A phenylalanine near the end of the target, a DNA-packaging protein, is the landmark of this site, with three binder side chains gathered around it. Much of the remaining surface is helical and rich in acidic residues, and the 93-residue minibinder meets it with helices 1 and 3. Every structure and binding outcome here is computed, and none comes from an experiment.

Target sequence: MAADTTTLTEKMRAALRISSTSEKITEEINDCIAACKMDLQDVGVKKLDETDALIIRAITLYCKAEFGYSDKSEQFWKSYECLKTHLSLSSEYTGGETPDSTDDEVNEEDIKNLFG

Starting binder sequence: NESDEEAVERVFRARYKRFLVLAKFYEDLMPVFARLYGLFTGEQRRELREVARKAEEYMAKFLETKAAGNYMMAKHNTMKFQKMLVIFKRRNQ

Co-folded model of the target and the binder:
Amino acid sequence: MAADTTTLTEKMRAALRISSTSEKITEEINDCIAACKMDLQDVGVKKLDETDALIIRAITLYCKAEFGYSDKSEQFWKSYECLKTHLSLSSEYTGGETPDSTDDEVNEEDIKNLFG
Amino acid sequence: NESDEEAVERVFRARYKRFLVLAKFYEDLMPVFARLYGLFTGEQRRELREVARKAEEYMAKFLETKAAGNYMMAKHNTMKFQKMLVIFKRRNQ
Repeated sequence: MAADTTTLTEKMRAALRISSTSEKITEEINDCIAACKMDLQDVGVKKLDETDALIIRAITLYCKAEFGYSDKSEQFWKSYECLKTHLSLSSEYTGGETPDSTDDEVNEEDIKNLFG
Repeated sequence: NESDEEAVERVFRARYKRFLVLAKFYEDLMPVFARLYGLFTGEQRRELREVARKAEEYMAKFLETKAAGNYMMAKHNTMKFQKMLVIFKRRNQ
């Protein structure tokens, strides 16, 4: 607690390598943080503490994937999806209710079959 | 030296390109939804329609505001809609 006074917004700005402190870019960073939290809530994650190391990491990966303009966006997104799945299966983060992730898995063949 | 204004424009242009891909993907899901409609229960249809409504709402909000959050919510609901189509099809076959 006393060792780190950096806000999550400031952590994301550093992680994204954005030097601008403009109000517009700051709002976009905050939108990313909020959107990530909603995505986690949708899979049952309830512990969204901004000081929690895994929550910070999940938000960091999400922001890098969505703000990224390099070849690495897909890598960050895959890492985020993996961490999201882990959190959704953890009773600490969901309060003891976990979805059946096997029934919710959708792969590339499922997508192809969907379109016919 | 990239100014703040140039950085905002660069970020927006990249997001807008991704939005166009997302919007096309969403449009391609609509014929699939129509084709599978008879397979779904009434409850599944209601859930799918609500997620589709949210996806469309956030797409419209993104076009109006250009805000990243609206793009991200549009993407979230579009991907959710696609996952629901697969899952409900799988359950009902």

All mutations are in the binder. Each variant is built on the running best, initially the starting design, and compared with it.

Q: Binder Lys89, on helix 3, only grazes the target's Asn113 and Leu114. Would you keep the K89S variant or drop it?

A: Keep it; predicted binding improves, making this the running best. Ser89 has no lasting target contact, but binder Lys75 gains a salt bridge to target Asp39, and binder Ala68 and Met72 pick up packing. The benefit may be indirect, since the contacts at position 89 don't explain it.

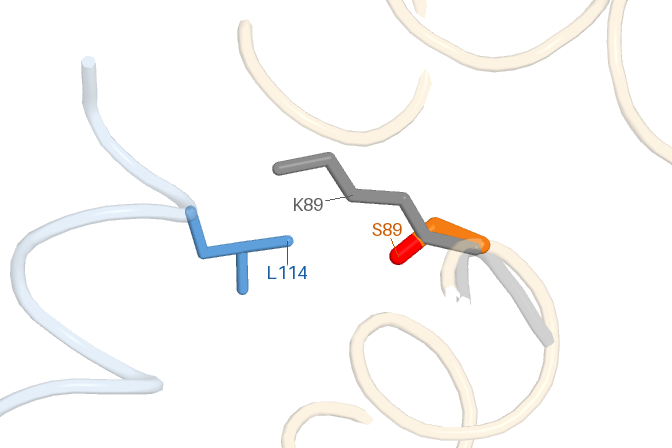
K89S near target Leu114, with the old binder laid onto the new pose, the old side chain gray, the new one orange and the target blue. Dashes in these pictures mark polar contacts in a single prediction; the text follows the consensus of the predictions, so the two can differ.

Q: On helix 1, binder Asp4 hydrogen-bonds to target Ser20 and Ser22 and leans on Ile25. On helix 3, binder Ile87 touches target Val106. Does D4M+I87F reduce the binder's affinity for the target?

A: Yes, predicted affinity falls sharply, and the variant is dropped. No reliable bound structure emerges. Both replacements are bulkier, so crowding is plausible, but neither can be singled out.

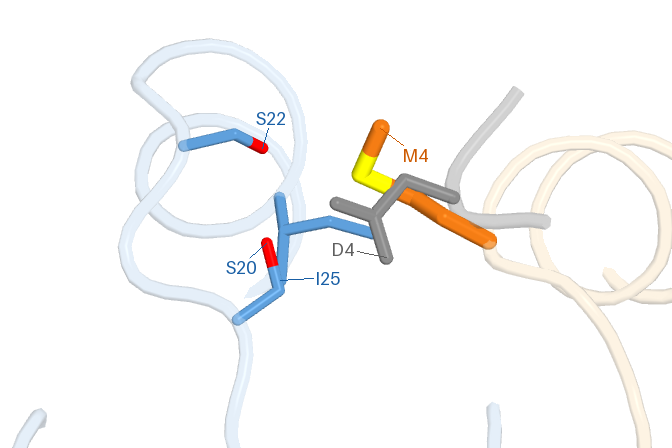
D4M with target Ser20, Ser22 and Ile25.

Q: Binder Met72, on helix 3, nestles among target Ala35, Met38, Asp39 and Tyr62, while binder Asp4 holds the two target serines. What is the expected affinity change for the D4L+M72K variant?

A: A large decrease, and the binder cannot be placed with confidence. Leucine may fit poorly beside the serines, or lysine may bring charge into a partly nonpolar pocket.

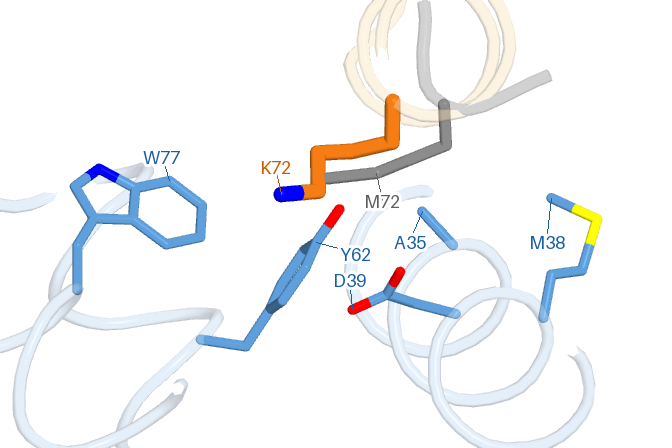
M72K with target Ala35, Met38, Asp39, Tyr62 and Trp77.

Q: Binder Lys83, on helix 3, rests against target Val106, and binder Asp4 sits at the target's serine loop. Would you keep the D4H+K83F variant or drop it?

A: Drop it; predicted binding suffers badly, leaving no trustworthy complex to inspect. Replacing Asp4 is common to all three failed pairs, which casts suspicion on it without clearing the partner mutations.

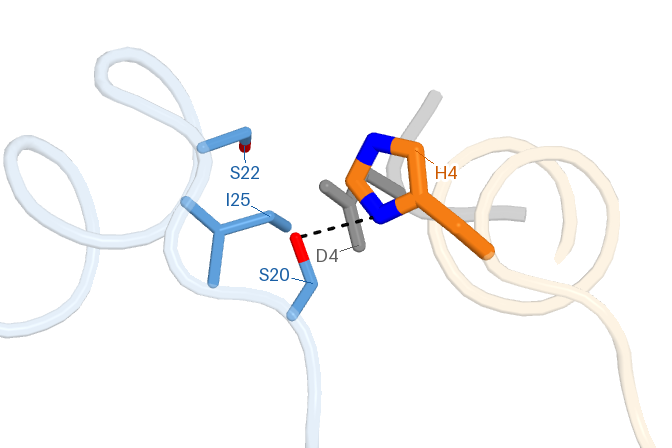
D4H with target Ser20, Ser22 and Ile25.

Q: Binder Met72 fills the space beside target Ala35, Met38, Asp39 and Tyr62. Does M72G, which removes the side chain, reduce affinity?

A: No, it leaves predicted affinity about as is, and Met72 stays. Gly72 just brushes target Met38, while binder Ala68 gains contact with target Cys32. Methionine apparently contributes less than its many neighbors suggest.

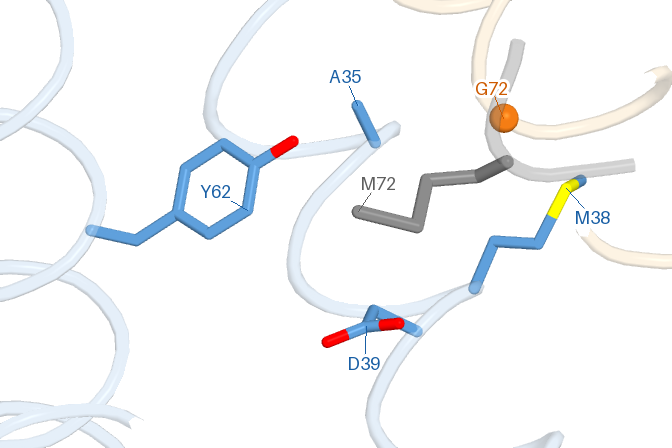
M72G with target Ala35, Met38, Asp39 and Tyr62.

Q: Binder Gly69, on helix 3, hydrogen-bonds through its backbone to target Asp31. What is the expected affinity change for the G69T variant?

A: A large increase, and G69T joins the running best. Thr69 keeps the backbone bond, adds a side-chain hydrogen bond to target Asp31, and settles against target Ala34, Ala35 and Met38. Threonine probably suits this patch because it offers a hydroxyl to the acid and a methyl group to the nonpolar surface beside it.

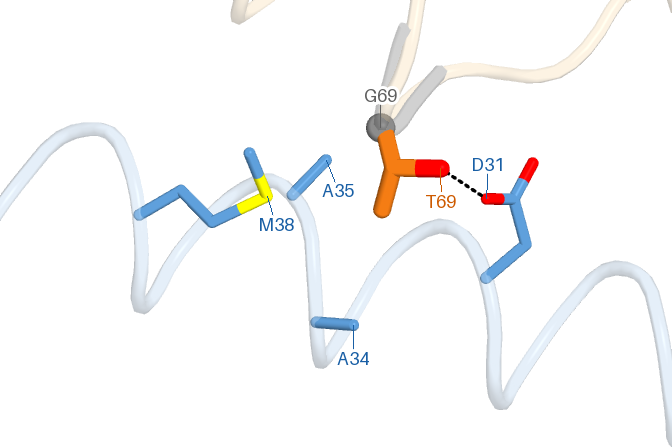
G69T with target Asp31, Ala34, Ala35 and Met38.

Q: Binder Val8, on helix 1, lies against target Lys24, Ile25 and Glu28, and binder Met72 occupies its pocket by target Tyr62. Would you keep the V8W+M72V variant or drop it?

A: Drop it; modelled binding suffers. Trp8 reaches only the partners that valine did, Val72 falls short of Tyr62, and helix 1 loses other contacts. Since glycine is tolerated at position 72, the bulky tryptophan is the likelier cause, though it is not tested alone.

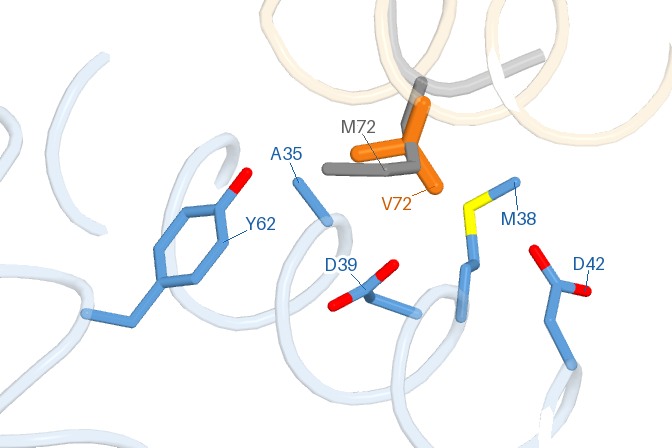
M72V with target Ala35, Met38, Asp39, Asp42 and Tyr62.

Q: Binder Phe12, on helix 1, has no consistent contact with the target. Does F12K reduce affinity?

A: No, computed affinity is about the same, and Phe12 stays. Lys12 only skims target Glu28. An opposite charge nearby seems to add little when no salt bridge forms.

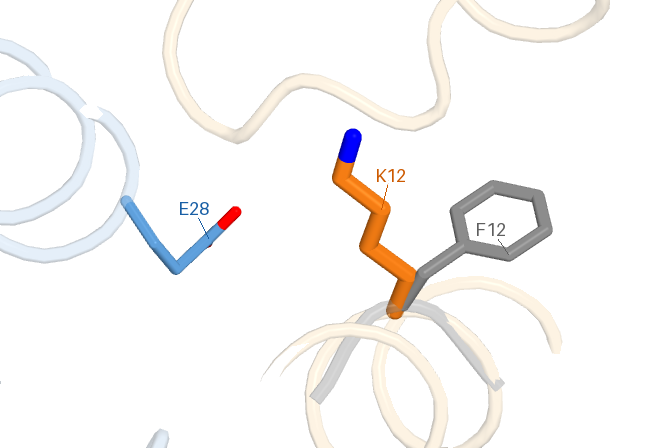
F12K with target Glu28.

Q: Binder Asp4 still bonds to target Ser20 and Ser22 and touches Ile25. What is the expected affinity change for D4M alone?

A: A decrease, so aspartate stays. Met4 keeps the contact with Ile25 but loses both hydrogen bonds, and binder Glu5 and Val11 each lose some packing. A long side chain may be hard to fit against this target loop.

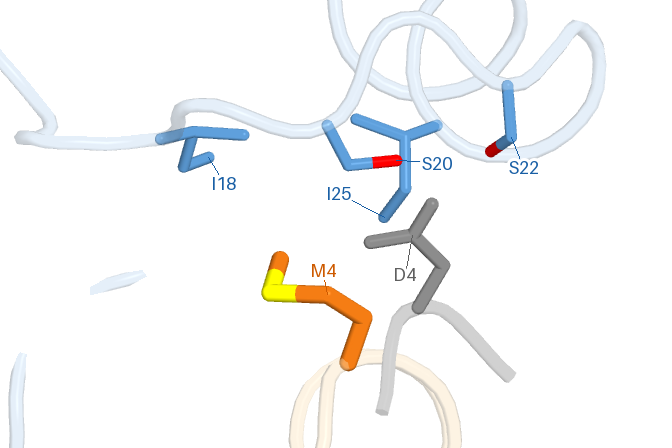
D4M with target Ile18, Ser20, Ser22 and Ile25.

Q: Binder Val11, on helix 1, contacts target Glu28, Glu66 and Phe67. Binder His76, on helix 3, touches and hydrogen-bonds to target Asp42. Would you keep the V11M+H76R variant or drop it?

A: Drop it; predicted binding suffers. Arg76 forms a salt bridge with Asp42, but Met11 loses Glu66, and binder Glu2 and Glu5 lose contacts too. Disturbance along helix 1 may outweigh the new bridge, though this pair cannot separate the effects.

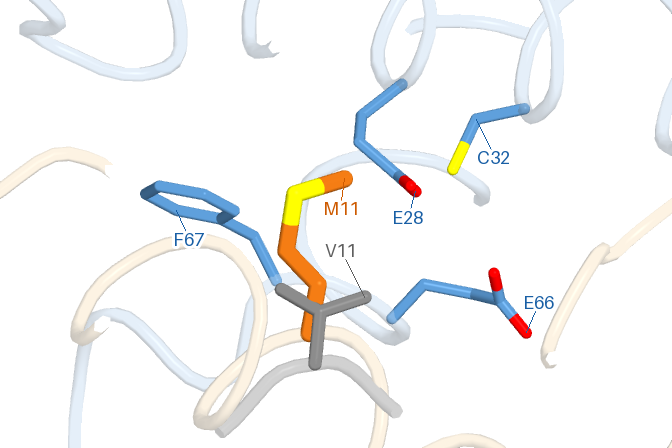
V11M with target Glu28, Cys32, Glu66 and Phe67.

Q: Binder Arg90, near the end of helix 3, forms a salt bridge with target Asp110. Does R90H reduce affinity?

A: No, it leaves predicted affinity much as it is, and Arg90 stays. His90 lies against Asp110 and hydrogen-bonds to it, which may make up for the lost bridge.

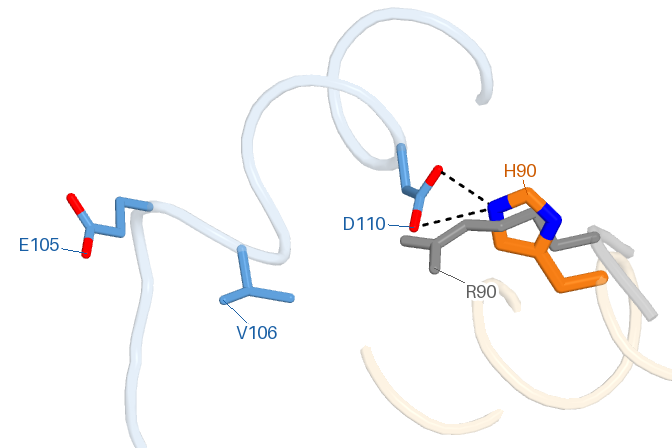
R90H with target Glu105, Val106 and Asp110.

Q: Binder Arg15, on helix 1, makes salt bridges to target Glu28 and Glu66. What is the expected affinity change for the R15Y variant?

A: A large decrease, with no dependable bound arrangement. Arginine spreads a positive charge over a group broad enough to engage both acids. Neutral tyrosine cannot supply that charge, so the mutation probably removes an anchor.

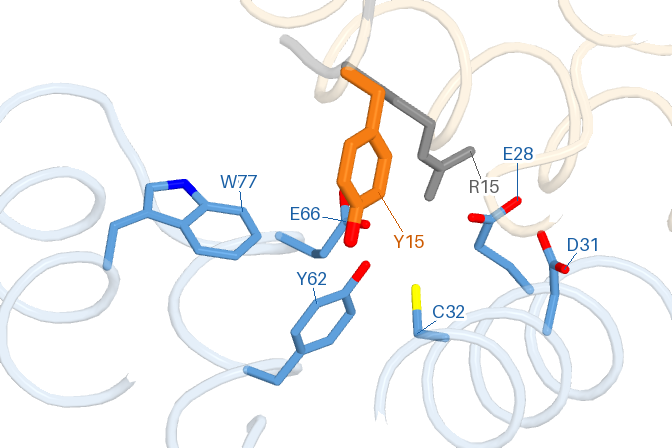
R15Y laid onto the earlier design's pose, with target residues including Glu28, Tyr62 and Glu66.

Q: Binder Asp4 pairs with target Ser20 and Ser22, next to Ile25. Would you keep the D4Y variant or drop it?

A: Drop it; predicted binding suffers greatly. Tyr4 touches target Ile18, Ser20 and Ile25 and hydrogen-bonds to Ser19, yet the original serine bonds vanish, along with contacts made by binder Glu2, Glu5 and Val11. The large ring may win its new contacts by unseating this end of helix 1.

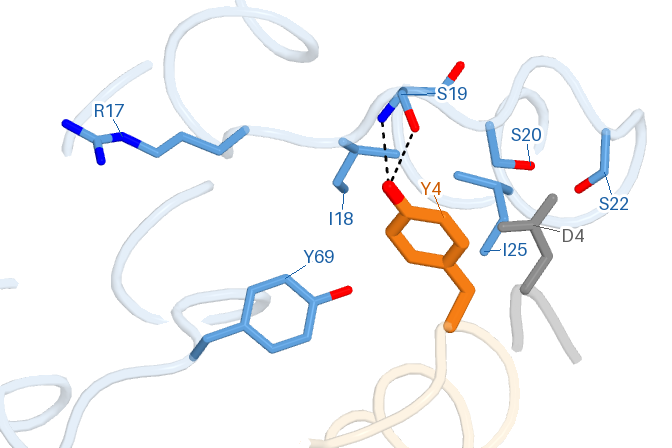
D4Y with target residues including Ile18, Ser19, Ser20, Ser22 and Ile25.

Q: Binder Glu2, in the loop before helix 1, hydrogen-bonds to target Tyr69, as binder Asp4 does to the target serines. Does E2I+D4P reduce affinity?

A: No, modelled affinity holds about level, and the running best is unchanged. Ile2 makes no stable contact, while Pro4 tucks against target Ser22 and Ile25. The serine hydrogen bonds are gone here too, so compactness may matter more at position 4 than those bonds do.

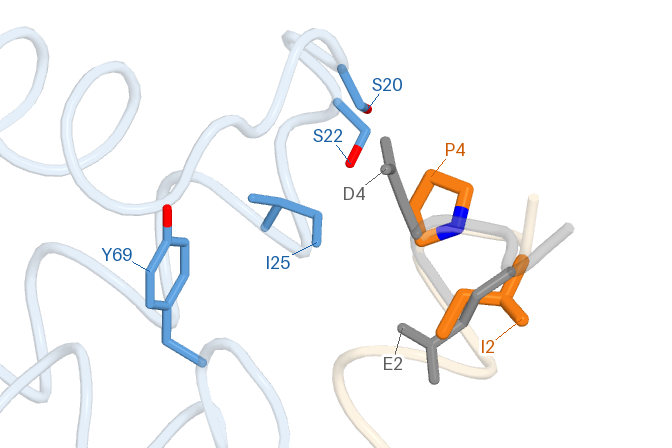
E2I+D4P with target Ser20, Ser22, Ile25 and Tyr69.

Q: Binder His76 rests on target Asp42 and hydrogen-bonds to it. What is the expected affinity change for the H76K variant?

A: None to speak of, so it is not adopted. Lys76 touches Asp42 without a hydrogen bond or salt bridge, suggesting that histidine's bond is dispensable.

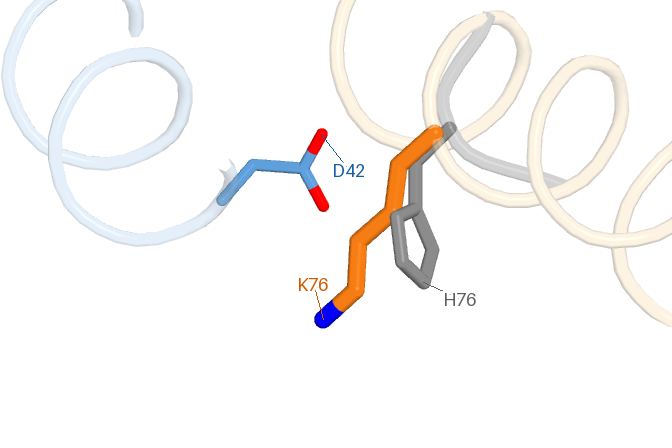
H76K with target Asp42.

Q: Binder Gln82, on helix 3, lies against target Ile111, while binder His76 engages target Asp42. Would you keep the H76R+Q82A variant or drop it?

A: Keep it; predicted binding improves, and both mutations enter the running best. Arg76 makes a salt bridge to Asp42. Ala82 still touches Ile111, which binder Phe25 and Val86 now reach as well. The bridge may help, and the small alanine may let nonpolar neighbors close in, but this variant credits only the pair.

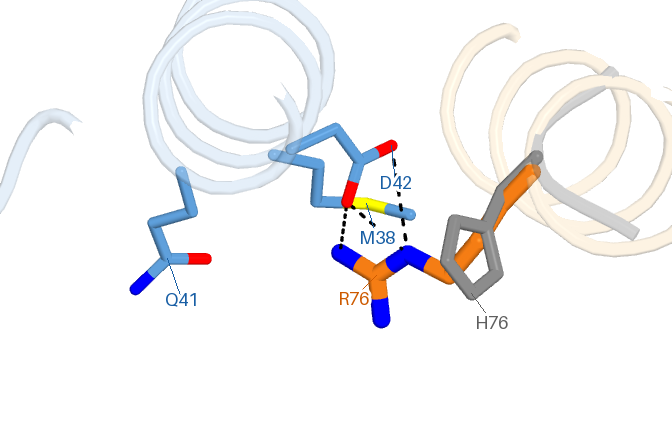
H76R with target Met38, Gln41 and Asp42.

Q: Binder Asp4 retains its bonds to target Ser20 and Ser22 and its contact with Ile25. Does D4S reduce affinity?

A: No, predicted affinity is essentially unchanged, and Asp4 stays. Ser4 reproduces all those interactions, which suggests that a small side chain serves here without a negative charge.

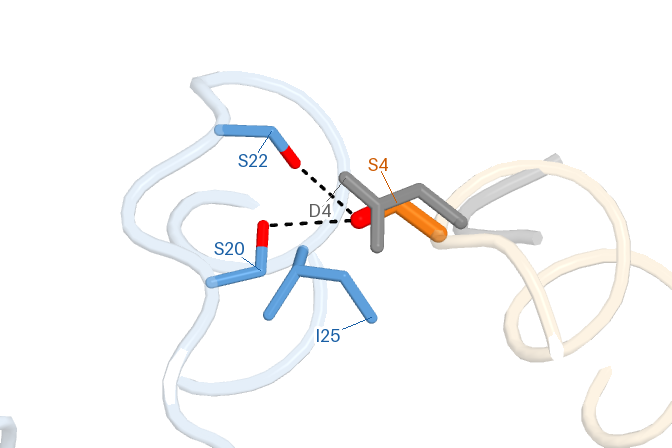
D4S with target Ser20, Ser22 and Ile25.

Q: Binder Arg76 now sits against target Asp42 in a salt bridge. What is the expected affinity change for the R76K variant?

A: None to speak of, and Arg76 stays. Lys76 keeps the contact but not the bridge. As lysine also matches histidine here, this points indirectly to Q82A as a source of the earlier gain.

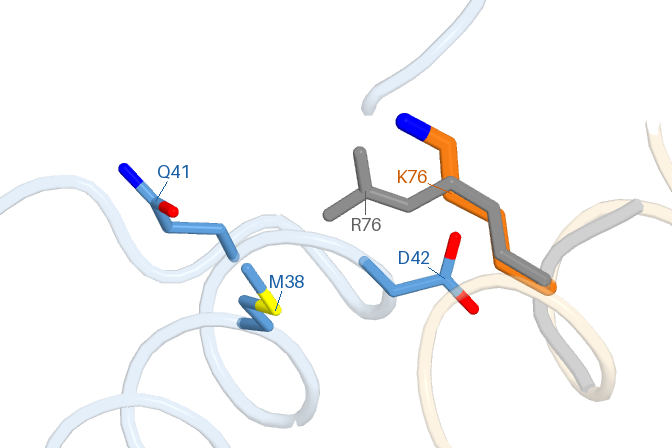
R76K with target Met38, Gln41 and Asp42.

Q: On helix 1, binder Val11 touches target Glu28 and Phe67, and binder Asp28 touches target Phe115. Would you keep the V11M+D28E variant or drop it?

A: Drop it; computed binding suffers. Both new side chains keep the same partners, so the contacts don't explain the loss. V11M appears in two losing pairs, hinting that methionine is too long there, but it is never tested alone.

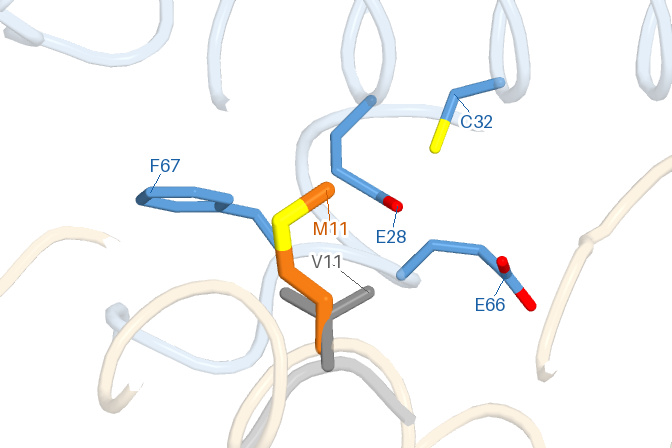
V11M with target Glu28, Cys32, Glu66 and Phe67.

The best design overall carries G69T+H76R+Q82A+K89S and is predicted to bind far better than the start.

Final binder sequence: NESDEEAVERVFRARYKRFLVLAKFYEDLMPVFARLYGLFTGEQRRELREVARKAEEYMAKFLETKAATNYMMAKRNTMKFAKMLVIFSRRNQ

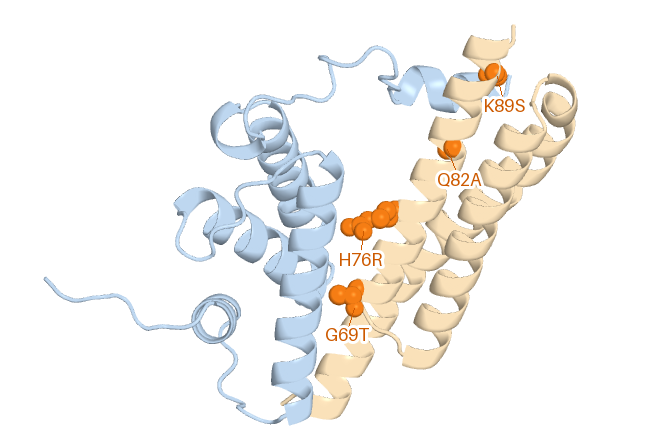
The whole final complex, with the target pale blue, the binder pale orange and the side chains that differ from the start as orange spheres.

Against this target, the predictions favor threonine at binder position 69, bonding to target Asp31 while covering Ala34, Ala35 and Met38, and arginine at position 15, between target Glu28 and Glu66. At binder position 4 they favor a compact residue: aspartate, serine or, in a paired variant, proline. Serine is preferred to lysine at 89, and alanine at 82 does well alongside arginine or lysine at 76.

In the modelled complex, binder Phe25, Leu29, Val32, Leu85 and Val86 form a nonpolar surface for target Ile111, Leu114 and Phe115, although no variant tests them. Binder positions 12, 72 and 90 each tolerate a quite different side chain.

The predictions argue against long or bulky residues at binder position 4 and against trading the charge of Arg15 for tyrosine. Less certainly, because the evidence comes from pairs, they also discourage enlarging binder Val8 or Val11.